The site on the bacterial ribosome association toxin RatA poses a mixed chemical problem. Leucines, prolines and aromatic rings are spread over its strands, loops and helices, next to polar groups and a helical stretch bearing arginines. A binder has to cover nonpolar surface without stranding those polar and charged groups away from water.

Target sequence: MRFVKESVIEASAETVFGFHESPDAFERLQPPWQETQIVQPPTSLEVGTRVILKAKLGPLWQTIVAEHVAYEPGRMFADRMVKGPFPKWFHKHIVTPQGPDKCILTDDIEYELPLGALGRFFGGWFARASLERLFEFRHRVTREACEARGKGESGERRASTN

Starting design, a helical minibinder of 73 residues: SDELIDKFADIFVSAAKEDGDSKDLEVQKAFLFFAKGFFLPFLASSDDYDKPSKKYVEAFDKFAELFLKKLNQ

Every structure and outcome here is a computed prediction, and none has been checked by experiment. Each mutant is made from and compared with the template, the best design so far, which at first is the starting design.

## Mutant 1: L40N

L40N is predicted to be tolerated, with no real change in rank. Leu40, in the binder's second helix, lies against target Ala129 and Arg133 and makes a backbone hydrogen bond to the arginine. Asn40 instead hydrogen-bonds to target Ser130. The new polar contact may offset the lost packing, and the template stays.

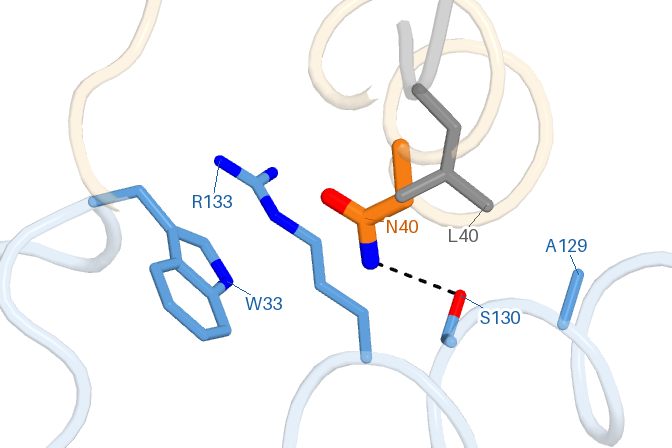
L40N, with the old side chain gray, the new one orange, and target Trp33, Ala129, Ser130 and Arg133 blue. Here and below, any dashes link polar atoms that lie close in one sampled model; the text follows the consensus of the predictions, so the two can differ.

## Mutant 2: I11Y and F33M

Together, I11Y and F33M rank worse. Binder Ile11 rests on target Phe121, whereas Tyr11 only grazes Phe122. At binder position 33, methionine keeps target Leu57 and Pro85 but trades Phe86 for Ile64. Either the poorer fit of tyrosine or the loss of a rigid ring could be responsible.

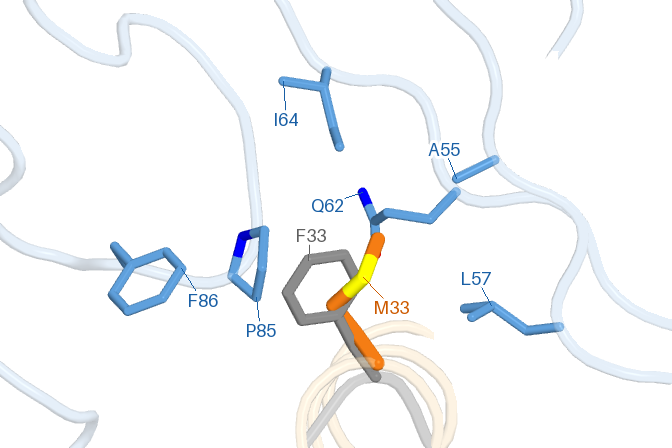
F33M among target Leu57, Ile64, Pro85 and Phe86.

## Mutant 3: K51P

K51P comes out level in the prediction and is not kept. This binder loop residue only brushes target Pro32, whether it is lysine or proline. Some contacts shift elsewhere, but the loop appears to accept both a stiffer backbone and the loss of a charge.

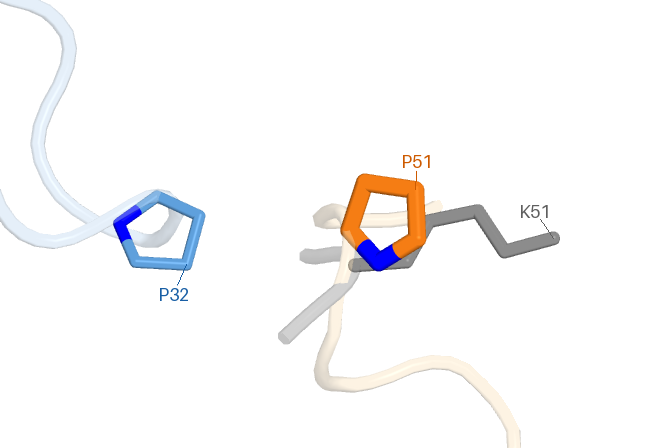
K51P beside target Pro32.

## Mutant 4: D50E

With D50E, predicted binding is essentially unchanged, so the aspartate remains. Both acids form a salt bridge from the binder loop to target Arg140. The longer glutamate gives up packing against target Phe137 and approaches the like-charged Glu144, apparently at little net cost.

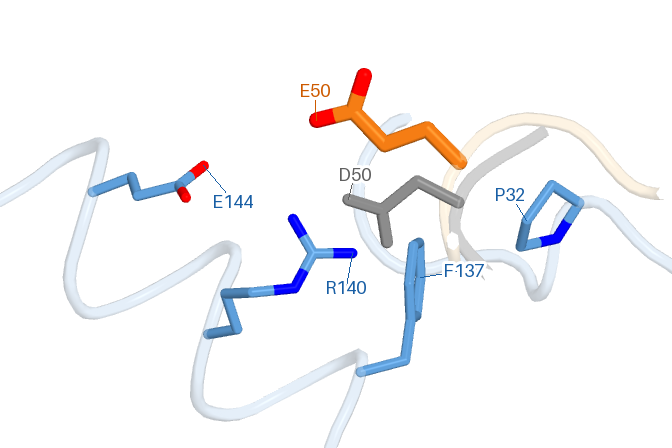
D50E near target Phe137, Arg140 and Glu144.

## Mutant 5: E18D and L68Q

The mutant carrying E18D and L68Q is expected to be a weaker binder. Shortening binder Glu18 removes its salt bridge to target Arg120 and most of its contact with Ala117. In the binder's fourth helix, Leu68 covers target Pro59 and Leu60, while the polar Gln68 keeps only Leu60. Both losses are plausible causes, and they cannot be separated here.

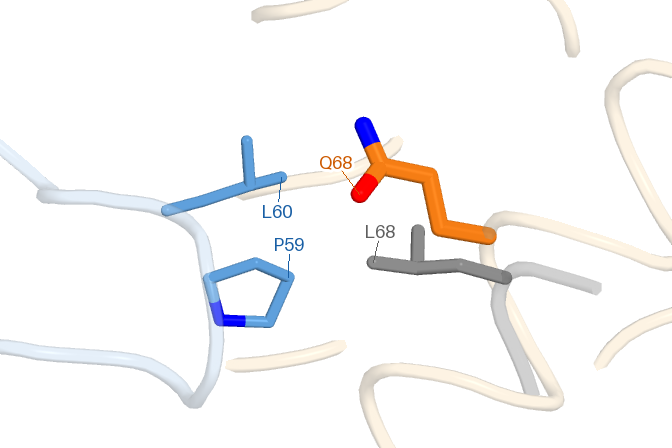
L68Q with target Pro59 and Leu60.

## Mutant 6: I11V

I11V ranks about the same as the template and is not adopted. Valine is a carbon shorter than isoleucine, but it is still branched and nonpolar, and it still meets target Phe121. That seems to be enough at this position in the binder's first helix.

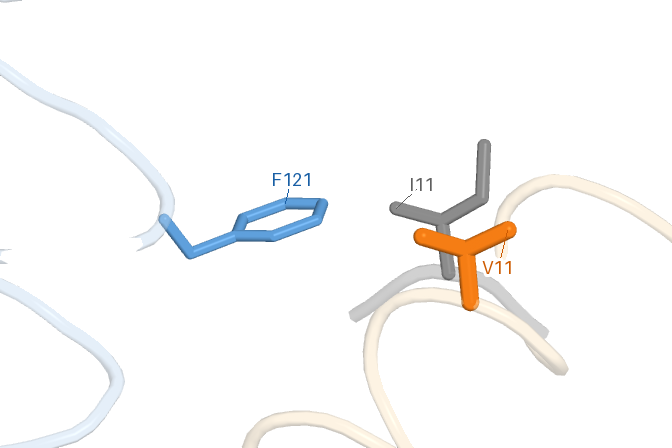
I11V next to target Phe121.

## Mutant 7: F38Q

The prediction for F38Q is neutral, leaving the template as it is. Binder Phe38 sits against target Phe126, and glutamine preserves that contact while adding a hydrogen bond to target Ser130. An aromatic ring therefore looks dispensable at this point on the second helix.

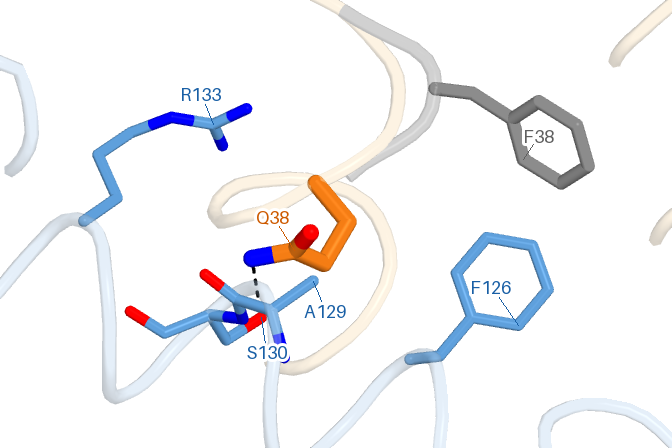
F38Q near target Phe126 and Ser130, with the old binder laid onto the new pose.

## Mutant 8: A30L and F33N

Combining A30L with F33N is predicted to be damaging. Binder Ala30 hardly reaches target Leu118, whereas Leu30 engages it along with Pro85 and Pro114. Binder Asn33, however, loses target Phe86 and places an amide against the nonpolar Leu57 and Pro85. Burying that polar group may outweigh the added packing, although crowding by the leucine cannot be excluded.

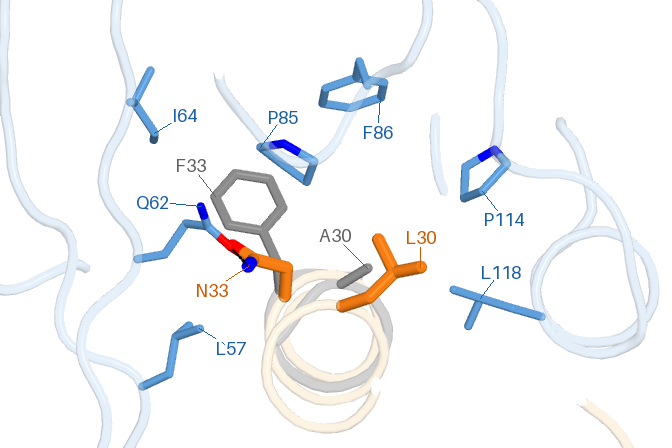
F33N and A30L among target Leu57, Pro85, Phe86, Pro114 and Leu118.

## Mutant 9: A64P

A64P comes out behind in the prediction. Binder Ala64 skims target Leu57, Gly58 and Pro59, and proline presses more closely on the first two. Proline lacks the backbone hydrogen that a helix uses for bonding, so it probably distorts the fourth helix. Consistent with that, nearby binder Phe60 loses contact with target Leu57.

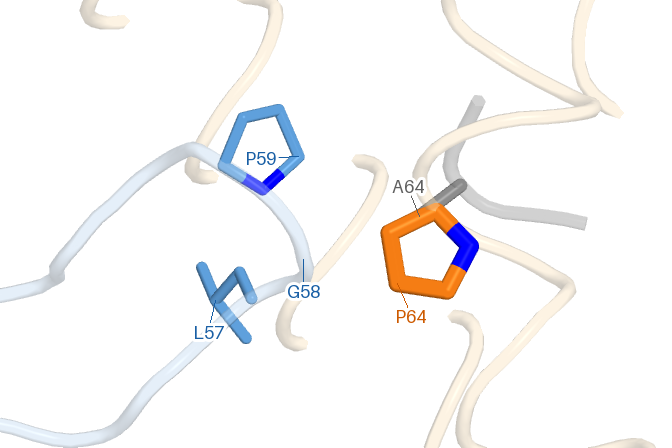
A64P facing target Leu57, Gly58 and Pro59.

## Mutant 10: F31L and L40R

F31L with L40R is predicted to weaken binding. Binder Leu31 retains the contact that phenylalanine makes with target Leu118. Binder Arg40 loses the leucine's packing and backbone hydrogen bond, and brings a positive charge close to target Arg133. Repulsion is the likelier explanation, though neither mutation is tried alone.

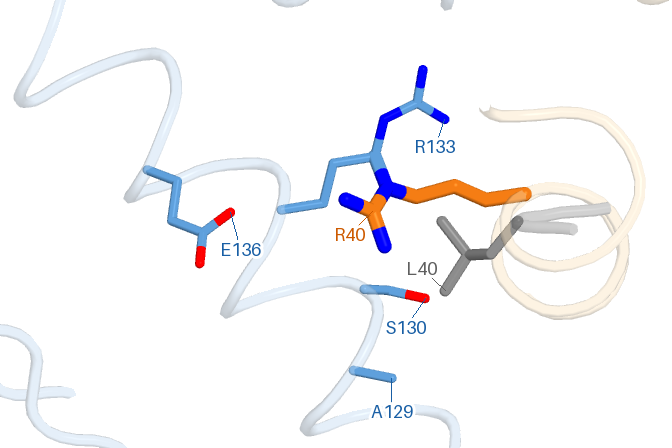
L40R near target Ala129, Ser130, Arg133 and Glu136.

## Mutant 11: F38A

F38A is predicted to be advantageous, and this mutant becomes the template. Alanine still touches target Phe126. Meanwhile, binder Phe34 gains target Ala127, and binder Lys36 hydrogen-bonds to the backbone of target Lys56. That bond also appears in mutants that bring no improvement, so it is unlikely to be the whole reason. A small side chain may let the helix settle in a way that phenylalanine and glutamine do not.

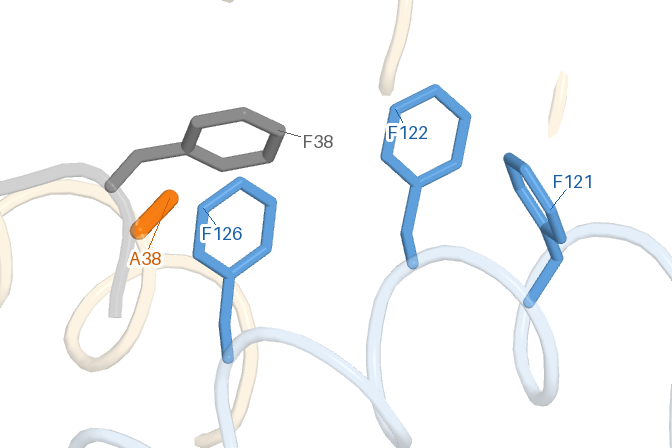
F38A with target Phe121, Phe122 and Phe126.

## Mutant 12: K29Y and L43I

Adding K29Y and L43I gives a mutant that ranks worse than the new template. Binder Tyr29 lies along target Leu60, Trp61 and Gln62 but lacks the lysine's hydrogen bond to the Trp61 backbone. Binder Ile43 reaches target Trp33, where leucine has no lasting contact. Binder Lys36 also loses its bond to target Lys56, suggesting that extra packing does not repay the loss of hydrogen bonds to the strands.

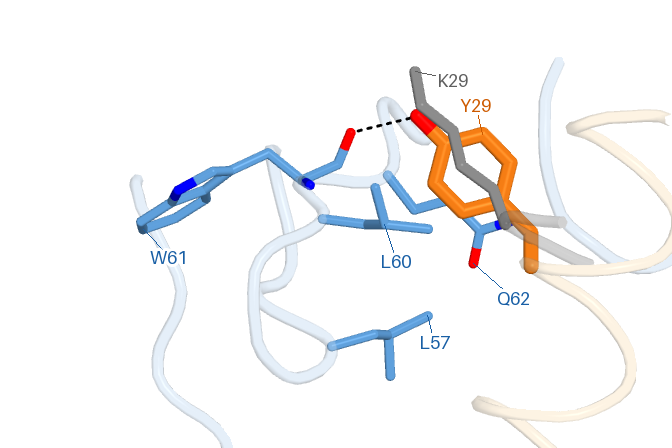
K29Y alongside target Leu57, Leu60, Trp61 and Gln62.

## Mutant 13: F34L and Y49M

The pair F34L and Y49M comes out behind in the prediction. Binder Phe34 nestles among target Pro85, Phe86, Leu113, Pro114 and Ala127; leucine gains Phe126 but lets go of both prolines and Leu113. Binder Met49 keeps a backbone hydrogen bond to target Arg133 and moves its packing there from Arg140. An underfilled pocket around position 34 is a reasonable, though unisolated, cause.

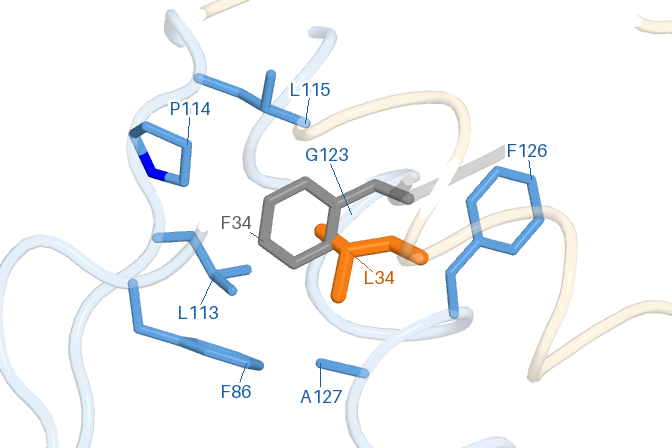
F34L among target Phe86, Leu113, Pro114, Phe126 and Ala127.

## Mutant 14: L43I

Alone, L43I is predicted to be tolerated but brings no gain, and it is not kept. Isoleucine again supplies a contact with target Trp33 that leucine lacks, and binder Lys36 again loses its bond to target Lys56. Since those changes carry no net cost here, K29Y becomes the likely liability in mutant 12.

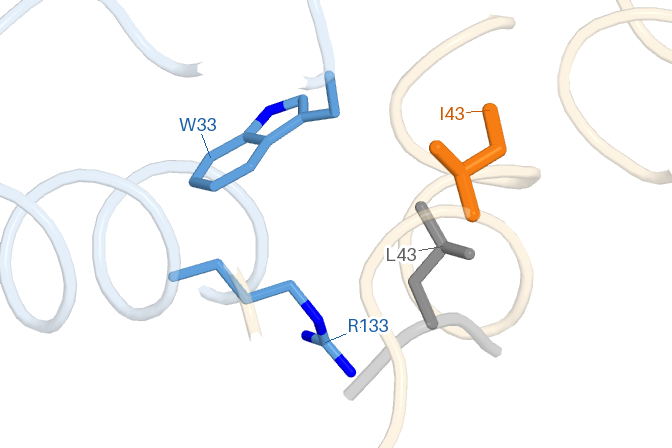
L43I near target Trp33 and Arg133.

## Mutant 15: K36D

K36D is expected to give a weaker binder. Binder Lys36 leans on target Gln34 and donates a hydrogen bond to the backbone of target Lys56. Aspartate stays against Gln34 and hydrogen-bonds to it, but loses the backbone bond. Because mutant 14 tolerates that loss, the shorter, oppositely charged side chain probably contributes too.

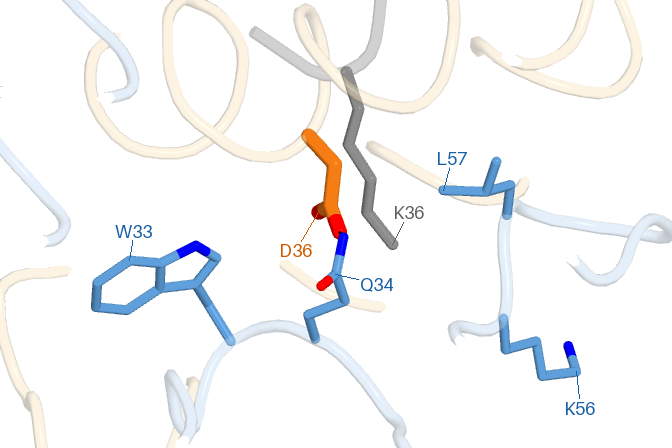
K36D with target Trp33, Gln34, Lys56 and Leu57.

## Mutant 16: F33L

F33L is predicted to weaken binding. Binder Leu33 holds on to target Leu57 and Pro85 but no longer reaches Phe86. The binder also shifts, with its Leu25 leaving target Leu60 and its Phe34 leaving target Pro114. This single mutation supports what methionine and asparagine suggest: a broad ring here helps seat the second helix.

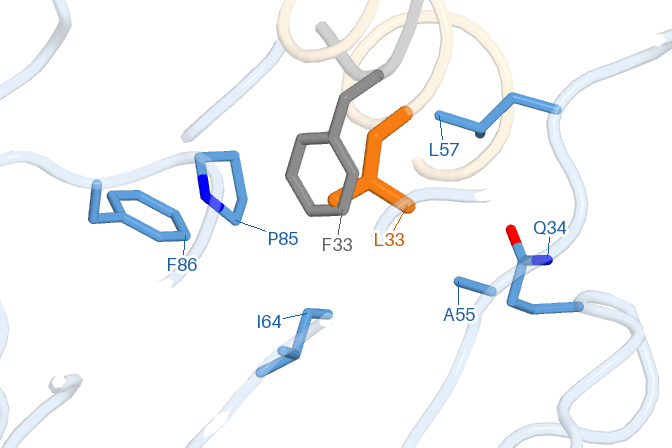
F33L among target Leu57, Ile64, Pro85 and Phe86.

## Mutant 17: A15G

The A15G mutant ranks worse. The methyl group of binder Ala15 rests on target Leu118, and glycine makes no consistent contact with the target. Glycine also favors helices less than alanine does, so the cost may combine lost packing with a looser first helix.

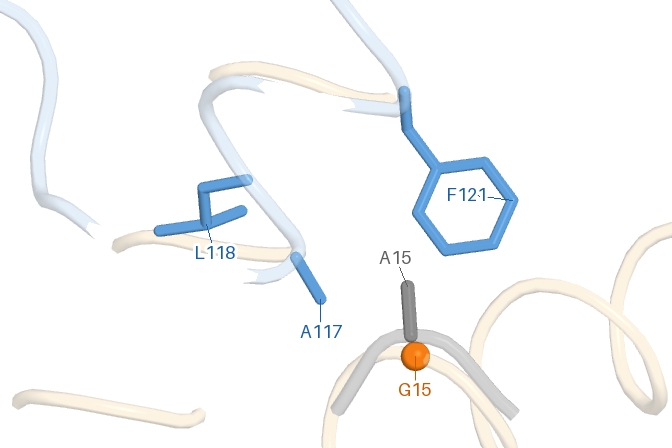
A15G opposite target Ala117, Leu118 and Phe121.

## Mutant 18: L32Y and F33L

L32Y together with F33L is predicted to be severely damaging. In the template, both binder residues bear on target Leu57. The mutant cannot be placed reliably on the target, so there are no new contacts to interpret. The drop exceeds that of F33L alone, suggesting that a bulky tyrosine fits poorly at position 32, at least beside Leu33.

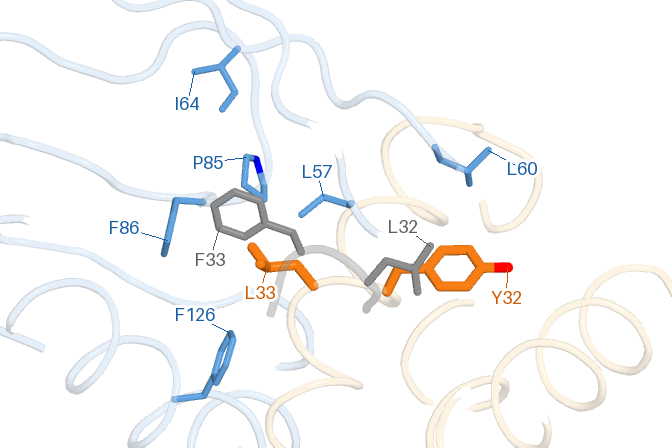
F33L and L32Y with target Leu57, Leu60, Pro85 and Phe86.

## Mutant 19: F33W and F42L

F33W with F42L comes out ahead in the prediction, and both mutations enter the template. Binder Trp33 keeps target Leu57 and Pro85 and exchanges Phe86 for Ala55, Gln62 and Ile64. Binder position 42 has no persistent target contact before or after. The larger ring's reach across the strands probably explains the gain, though an indirect effect of F42L remains possible.

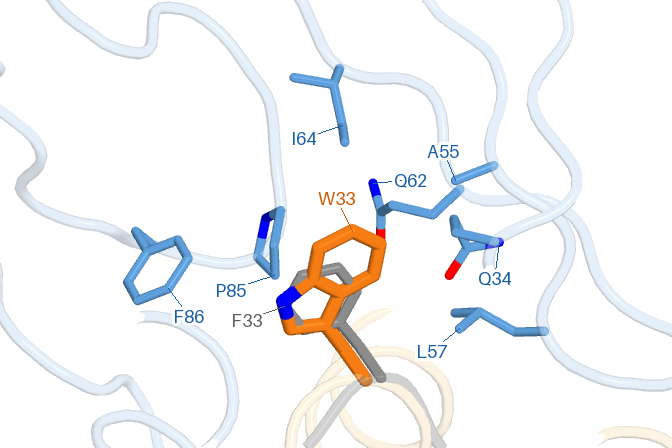
F33W among target Ala55, Leu57, Gln62, Ile64, Pro85 and Phe86.

## The final design

The best design overall carries F38A, F33W and F42L, and it ranks far better than the starting design, with a confidently predicted interface.

Final sequence: SDELIDKFADIFVSAAKEDGDSKDLEVQKAFLWFAKGAFLPLLASSDDYDKPSKKYVEAFDKFAELFLKKLNQ

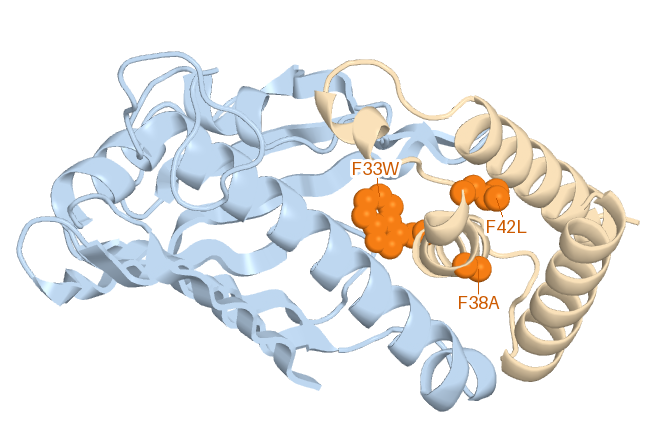
The whole final complex, with the target pale blue, the binder pale orange, and the side chains that differ from the start as orange spheres.

## What this target wants from a binder

The predictions favor an interface built around the binder's second helix, with large aromatic side chains at positions 33 and 34. Tryptophan at 33 spans the target's strands and Pro85, and broad coverage there seems to matter more than touching Phe86. Phenylalanine at 34 fills the neighboring pocket by target Phe86, Leu113 and Pro114. Binder position 38, facing target Phe126, does best with a small alanine, while leucine at 32 suits target Leu57. Lysines are favored at binder positions 29 and 36, where they hydrogen-bond in the final model to the target's Trp61 backbone and Gln34, respectively.

Nonpolar support comes from binder Ala15 on target Leu118, binder Phe60 on target Leu57, and binder Leu68 on target Pro59 and Leu60. Near target Arg133 and Arg140, acidic or neutral groups appear suitable, and binder Asp48 pairs with both arginines in the final model. Binder positions 11, 40, 43, 50 and 51 each tolerate at least one substitution.

The predictions argue against losing the ring at binder position 33, placing an acid at 36, or putting glycine at 15 or proline at 64 within the helices. With less certainty, because the mutations come in pairs, they also disfavor tyrosine at 29 or 32, a smaller side chain at 34, and a positive charge at 40 beside target Arg133.